# An antibody Fv against the methionine-rich face of an SCP2 domain

A patch rich in methionine poses a problem of shape, because its flexible, nonpolar side chains offer few directional interactions to hold a partner in register. The site on this target, an SCP2 domain-containing protein from Bacillota, combined such a helical patch with loops bearing polar side chains and accessible backbone. A binder had to accommodate both kinds of surface.

Target sequence: MTIAELLEKLKAQIAANPAKIANLKATYQFELTGEGGGTYHAVFDNGQYKIGEGPVENPGCTITMATSDFFALMERKLNPMAAFMSGKLKIRGDMGQAMKLHQLFS

Starting Fv: VH: EVQLVQSGAEVKKPGSSVKVSCKASGGSFKAYAASWVRQAPGQGLEWMGAIYLRYDFTNYAQKFQGRVTITADESTSTAYMELSSLRSEDTAVYYCARFDDGKEPFDYWGQGTLVTVSS VL: NFMLTQPHSVSESPGKTVTISCTRSSGNIDDDFIQWYQQRPGSAPTTVIYEDNKRPSGVPDRFSGSIDSSSNSASLTISGLKTEDEADYYCQSDDFSLLIMIFGGGTKLTVL

All structures and effects on binding were computed with a model, and none was measured. Numbering is sequential along each chain. Antibody residues are marked heavy or light, and unmarked residues belong to the target.

In the starting complex, light Phe96 and light Leu99 of CDR-L3 lay against Met81, Phe84 and Met99. Heavy-chain residues gathered around Phe84, Met85 and Met95, while CDR-L1 and CDR-L2 met Arg76 and Asn79. Each design was compared with its parent, the best design up to that point.

## 1. Light Leu99 to Phe

Light Leu99 rested against Met81, Phe84 and Met99. Replacing it with Phe was predicted to be deleterious, and the edit was dropped. The ring kept Phe84 and Met99 but exchanged Met81 for Met95. A flat aromatic group probably fitted among these side chains less well than the smaller, branched leucine.

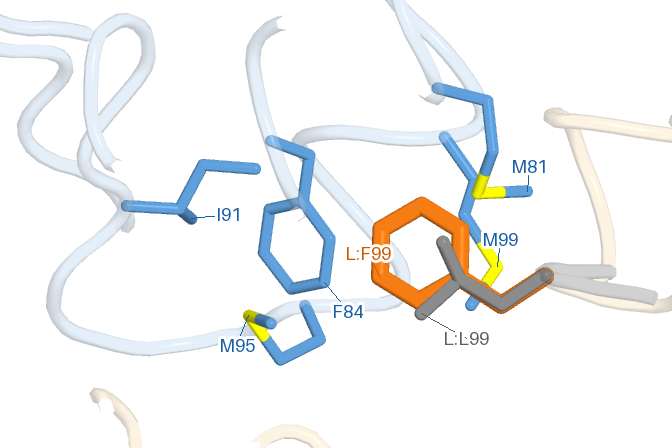
Light Leu99 (gray) to Phe (orange), with target Met81, Phe84, Met95 and Met99 in blue. In every panel, a dashed line is a polar contact in that particular model; the text counts only contacts that most of the models share.

## 2. Heavy Lys103 to Gln

Heavy Lys103, in CDR-H3, had no stable contact with the target. Its change to Gln was predicted to be neutral and was not kept. Glutamine found no partner either, suggesting that the charge here mattered little.

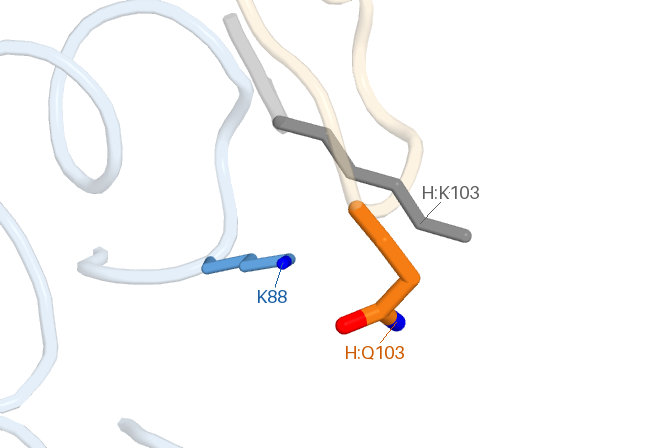
Heavy Lys103 to Gln, with target Lys88.

## 3. Heavy Gly102 to Ser and light Asp94 to Glu

Heavy Gly102 in CDR-H3 grazed Ser86 and Lys88, and light Asp94 in CDR-L3 leaned on Met81. The design was a poorer predicted binder, so the parent stood.

The serine had no lasting contact, while the glutamate kept Met81 and hydrogen-bonded to Asn79. Heavy Tyr32 reached Ser86 and Gly87, and heavy Arg54 moved from Gly87 to Lys90. These contacts did not explain the loss, which could have come from either edit.

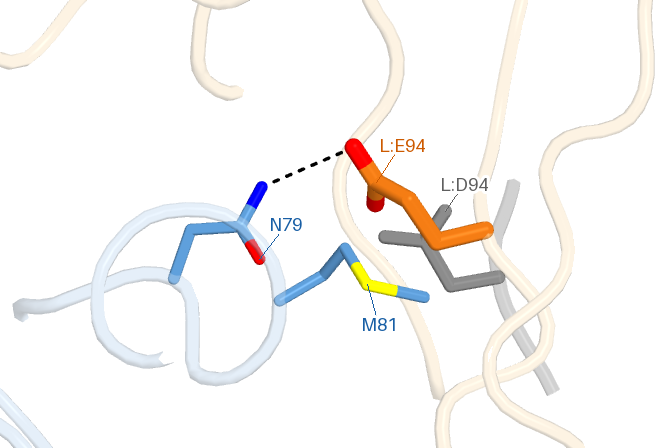
Light Asp94 to Glu, with target Asn79 and Met81.

## 4. Heavy Ala33 to Leu and light Leu99 to Phe

Heavy Ala33 in CDR-H1 touched Met85, and light Leu99 touched Met81, Phe84 and Met99. Together the edits were predicted to be strongly deleterious and were discarded. No reliable bound arrangement emerged. Since the light-chain edit alone had cost less, a leucine crowding Met85 probably added to the damage.

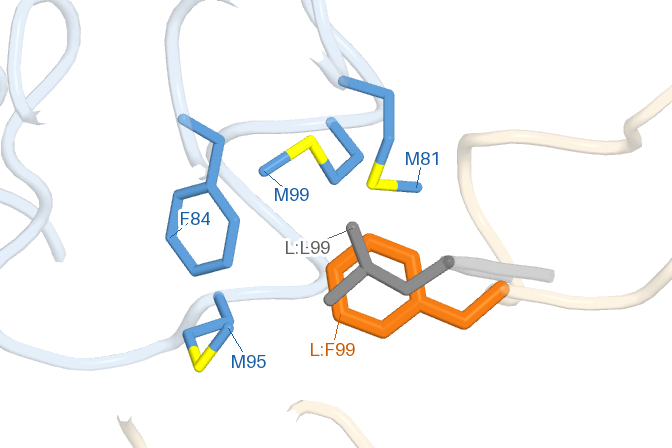
Light Leu99 to Phe, with target Met81, Phe84, Met95 and Met99.

## 5. Light Asp94 to Tyr

Light Asp94 bordered Met81. Tyrosine in its place left predicted binding about level, and the parent was retained. The ring also lay on Met81, although light Met101 lost Met85. A negative charge was apparently not essential here.

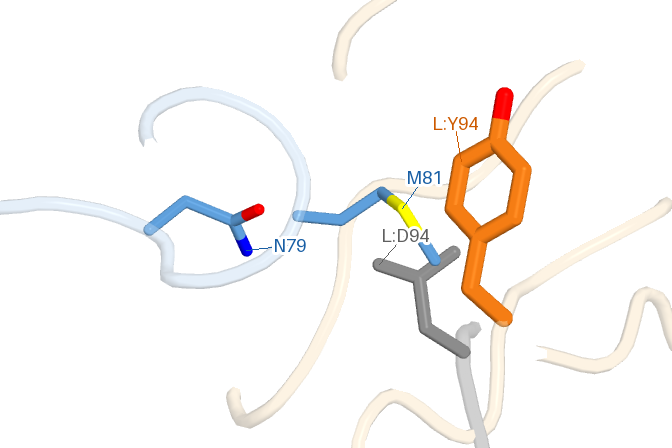
Light Asp94 to Tyr, with target Asn79 and Met81.

## 6. Heavy Asp107 to Trp

Heavy Asp107, near the end of CDR-H3, made no persistent target contact. The edit to Trp was predicted to be beneficial, and this design became the parent.

The tryptophan had no persistent contact in this model either. Elsewhere, heavy Phe99 gained Ala82, while heavy Tyr55 lost Lys90 and light Met101 lost Met85. The benefit may have been indirect, with a large ring in place of a carboxylate altering how CDR-H3 sat against the target.

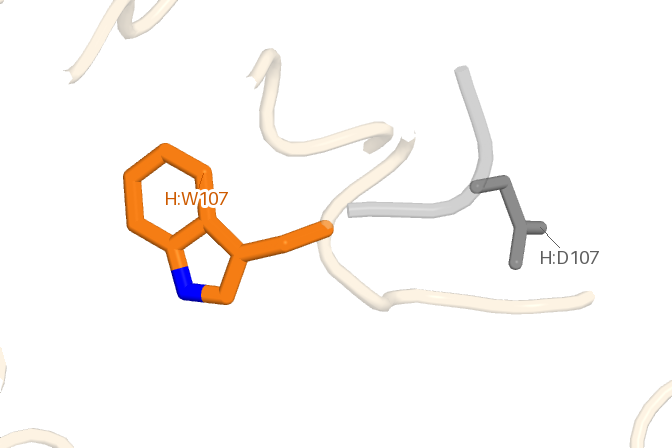
Heavy Asp107 to Trp, with the earlier binder laid onto the new pose and no target residue near enough to draw.

## 7. Light Phe96 to Trp

Light Phe96 nestled among Pro80, Met81, Phe84, Leu89, Met99 and His102. Tryptophan made a poorer predicted binder and was rejected. The indole lost Phe84 and Leu89 while keeping the others, and may have been too broad to settle in the same space.

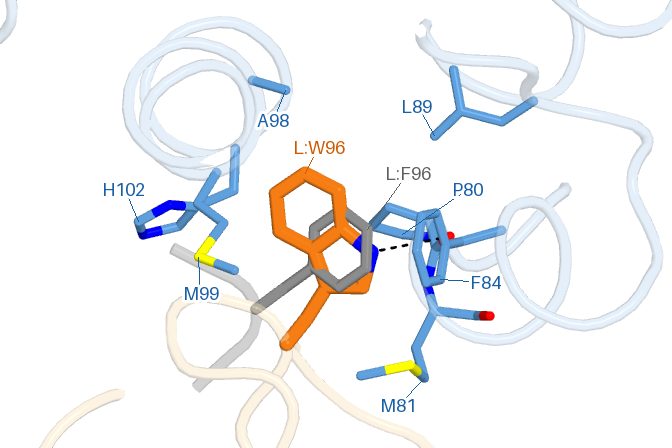
Light Phe96 to Trp, with target Pro80, Met81, Phe84, Leu89, Met99 and His102.

## 8. Light Asn53 to Asp

Light Asn53, in CDR-L2, had no regular partner on the target. Conversion to Asp was predicted to be neutral and was not adopted. The new carboxylate also went unpaired, presumably too far from the target to matter.

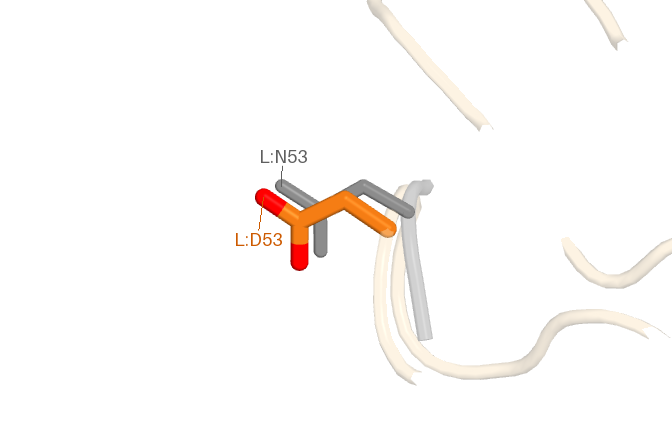
Light Asn53 to Asp, with no target residue close enough to show.

## 9. Heavy Ala31 to Asp

Heavy Ala31, in CDR-H1, lay outside the contact surface. With Asp there, the design was neither a better nor a poorer predicted binder, and alanine stayed. The aspartate likewise engaged nothing on the target and probably faced solvent.

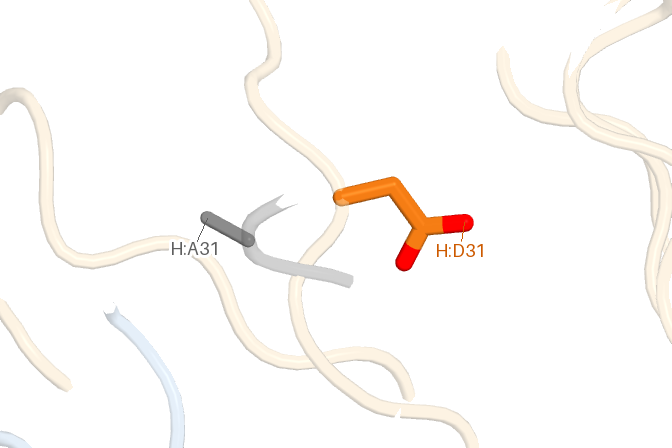
Heavy Ala31 to Asp, with the earlier binder superposed on the new pose and no target residue near enough to draw.

## 10. Light Phe96 to Met

The ring of light Phe96 spanned Pro80, Met81, Phe84, Leu89, Met99 and His102. Exchanging it for Met was predicted to be neutral, leaving the parent in place.

Methionine held only Pro80, Met81 and His102. Because it too gave up Phe84 and Leu89, losing those contacts could not alone explain the tryptophan result. A slim, flexible chain may have adapted where a larger rigid ring could not.

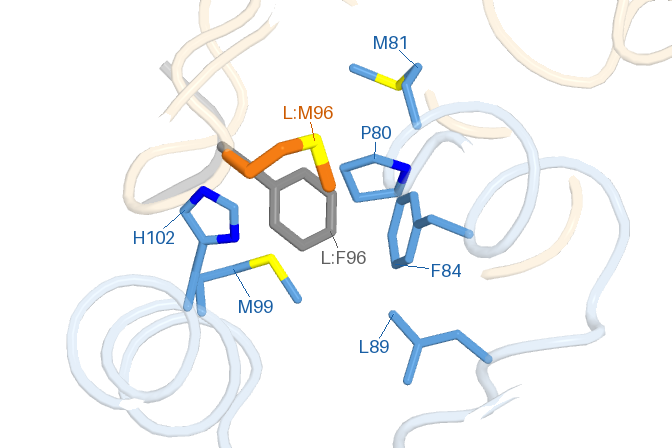
Light Phe96 to Met, with target Pro80, Met81, Phe84, Leu89, Met99 and His102.

## 11. Light Phe96 to Tyr

This edit added a hydroxyl to light Phe96 within the same largely nonpolar cluster. The result was a poorer predicted binder, and phenylalanine remained.

Tyrosine touched Pro80, Met81, Met99 and His102, as tryptophan had. Additional contacts, of heavy Arg54 with Ser86 and light Ser97 with Lys100, did not compensate. The extra length, or the cost of stripping water from the hydroxyl, was a plausible cause.

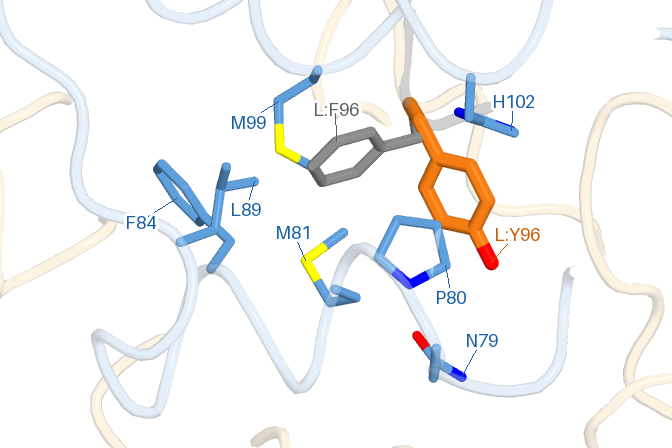
Light Phe96 to Tyr, with target Pro80, Met81, Phe84, Leu89, Met99 and His102.

## 12. Light Ile100 to Gly and light Met101 to Phe

Neither of these CDR-L3 residues touched the target consistently in the parent. Editing both gave a better predicted binder, which became the new parent.

The phenylalanine settled against Met81, and the glycine brushed the same residue. Light Asp94 gained a hydrogen bond to Asn79, and the backbone of light Asp32 regained one to Arg76, while light Phe96 lost Leu89. Aromatic rings pair well with methionine's polarizable sulfur, and glycine may have let the loop adjust, but the two contributions were not separated.

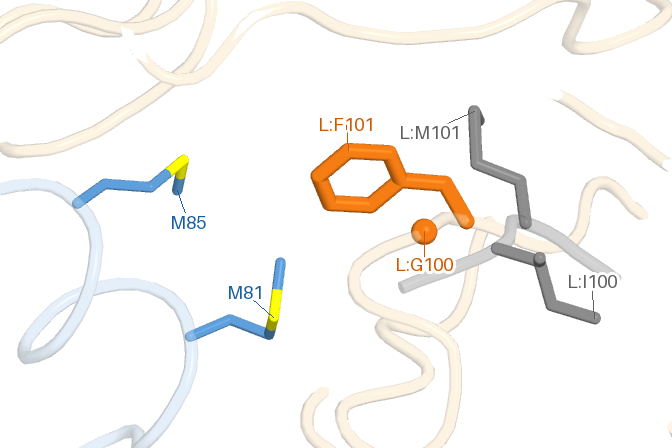
Light Ile100 to Gly and light Met101 to Phe, with target Met81 and Met85.

## 13. Heavy Trp107 to Tyr and light Glu51 to His

In the new parent, heavy Trp107 reached Met85, and light Glu51 of CDR-L2 lay against Asn79. This pair of edits was predicted to be severely deleterious and was abandoned.

Tyrosine kept Met85, but histidine lost Asn79. Heavy Ala33 left Met85, heavy Phe99 left Ala82, and heavy Arg54 lost its hydrogen bond to the Ser86 backbone. The light chain gained contacts, including a salt bridge from light Asp31 to Arg76, suggesting a tilt away from the heavy chain. Histidine was the likelier cause, though it was never tried alone.

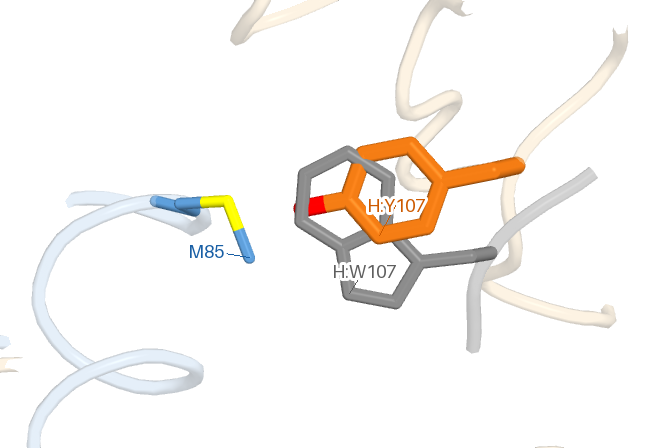
Heavy Trp107 to Tyr, with target Met85.

## 14. Heavy Trp107 to Phe and light Asp31 to Ser

Heavy Trp107 rested on Met85, while light Asp31 in CDR-L1 only skimmed Ser106. The combination was predicted to be neutral and was not carried forward. Phenylalanine preserved the Met85 contact, and the serine sat against Ser106. A smaller ring seemed adequate, unless the edits offset each other.

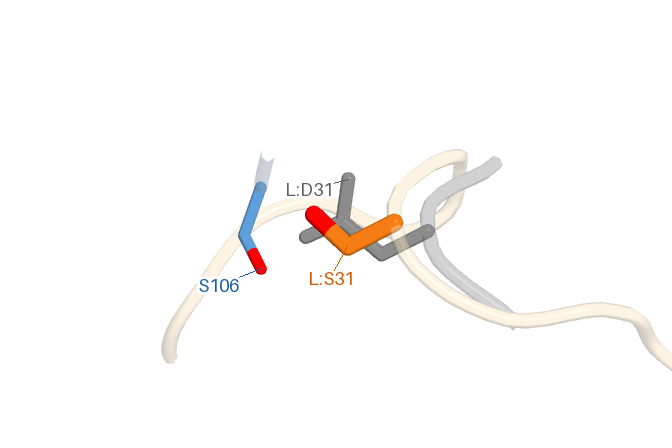
Light Asp31 to Ser, with target Ser106.

## 15. Light Asp30 to Thr and light Leu99 to Trp

Light Asp30 in CDR-L1 hydrogen-bonded to Arg76 through its backbone, and light Leu99 now touched Phe84, Met95 and Met99. A poorer predicted binder resulted, and the parent was kept.

Threonine preserved the backbone bond. Tryptophan added Met81, Ile91 and a hydrogen bond to the Met95 backbone, but light Phe96 lost Phe84 and light Ser97 lost His102. The indole may have won its contacts at its neighbours' expense. That would agree with the cost of a ring in design 1, although the threonine could have contributed.

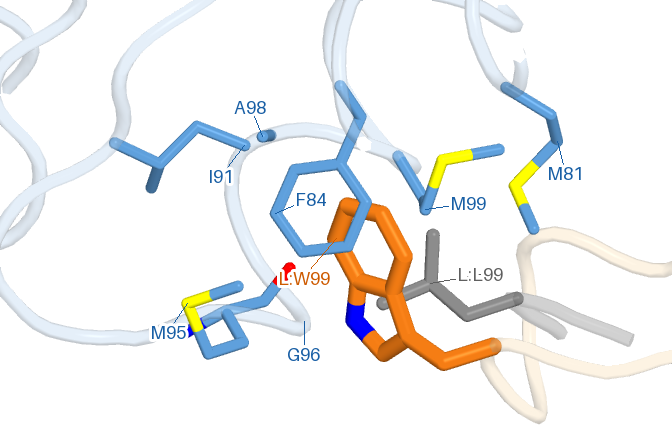
Light Leu99 to Trp, with target Met81, Phe84, Ile91, Met95 and Met99.

## 16. Heavy Ala31 to Lys and heavy Trp107 to Phe

Heavy Ala31 had no target partner, and heavy Trp107 lay on Met85. The edits were predicted to be neutral together, and neither was kept.

Neither new side chain held a stable contact, but heavy Arg54 gained a hydrogen bond to the Met85 backbone and heavy Phe99 reached Ser86. As in design 6, the ring at heavy position 107 seemed not to depend on touching the target.

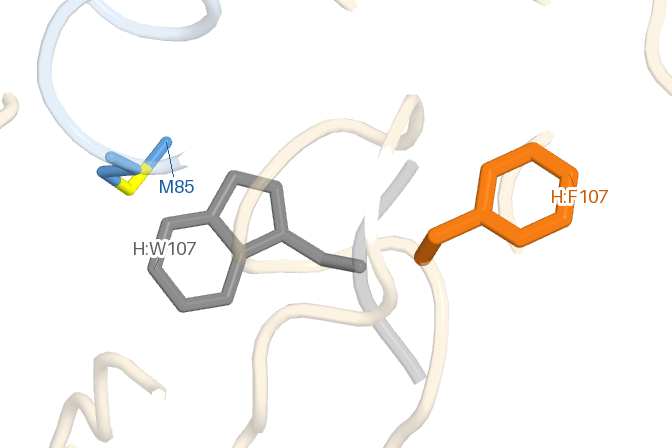
Heavy Trp107 to Phe, with target Met85.

## The resulting Fv and the preferences of the site

Design 12 was the best overall, carrying heavy Asp107 to Trp, light Ile100 to Gly and light Met101 to Phe. It was a far better predicted binder than the start, although its interface was modelled with only moderate confidence.

Final Fv: VH: EVQLVQSGAEVKKPGSSVKVSCKASGGSFKAYAASWVRQAPGQGLEWMGAIYLRYDFTNYAQKFQGRVTITADESTSTAYMELSSLRSEDTAVYYCARFDDGKEPFWYWGQGTLVTVSS VL: NFMLTQPHSVSESPGKTVTISCTRSSGNIDDDFIQWYQQRPGSAPTTVIYEDNKRPSGVPDRFSGSIDSSSNSASLTISGLKTEDEADYYCQSDDFSLLGFIFGGGTKLTVL

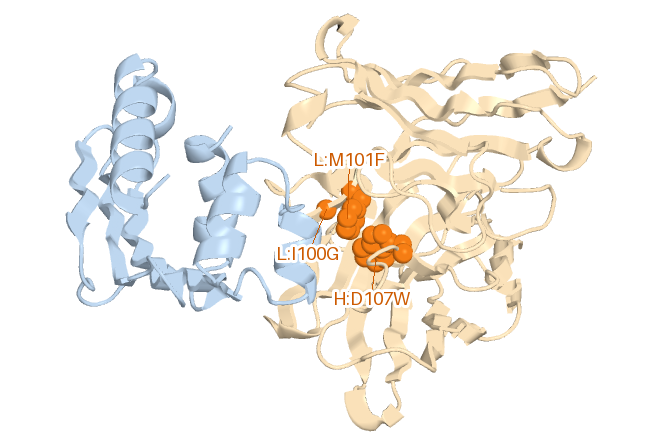
The whole final complex, with the target pale blue, the binder pale orange and the side chains that differ from the start as orange spheres.

The predictions favored nonpolar side chains of well-matched size over the methionine patch. Around Met81 and Phe84, this meant Phe or Met at light 96, Leu at light 99, and Gly with Phe at light 100 and 101. Around Met85, it meant a small residue at heavy 33 and Trp, or probably Phe, at heavy 107. Heavy Tyr52, heavy Tyr55, heavy Phe57 and heavy Phe99 completed the aromatic cover but were never varied.

At the polar rim, the favored model paired Arg76 with light Asp52 and the CDR-L1 backbone, Asn79 with light Glu51 and light Asp94, and the Ser86 backbone with heavy Arg54. Charge changes outside the interface made little predicted difference. The predictions disfavored Trp or Tyr at light 96 and aromatic rings at light 99. On the evidence of paired edits only, they also argued against Leu at heavy 33, His at light 51, and Ser at heavy 102 together with Glu at light 94.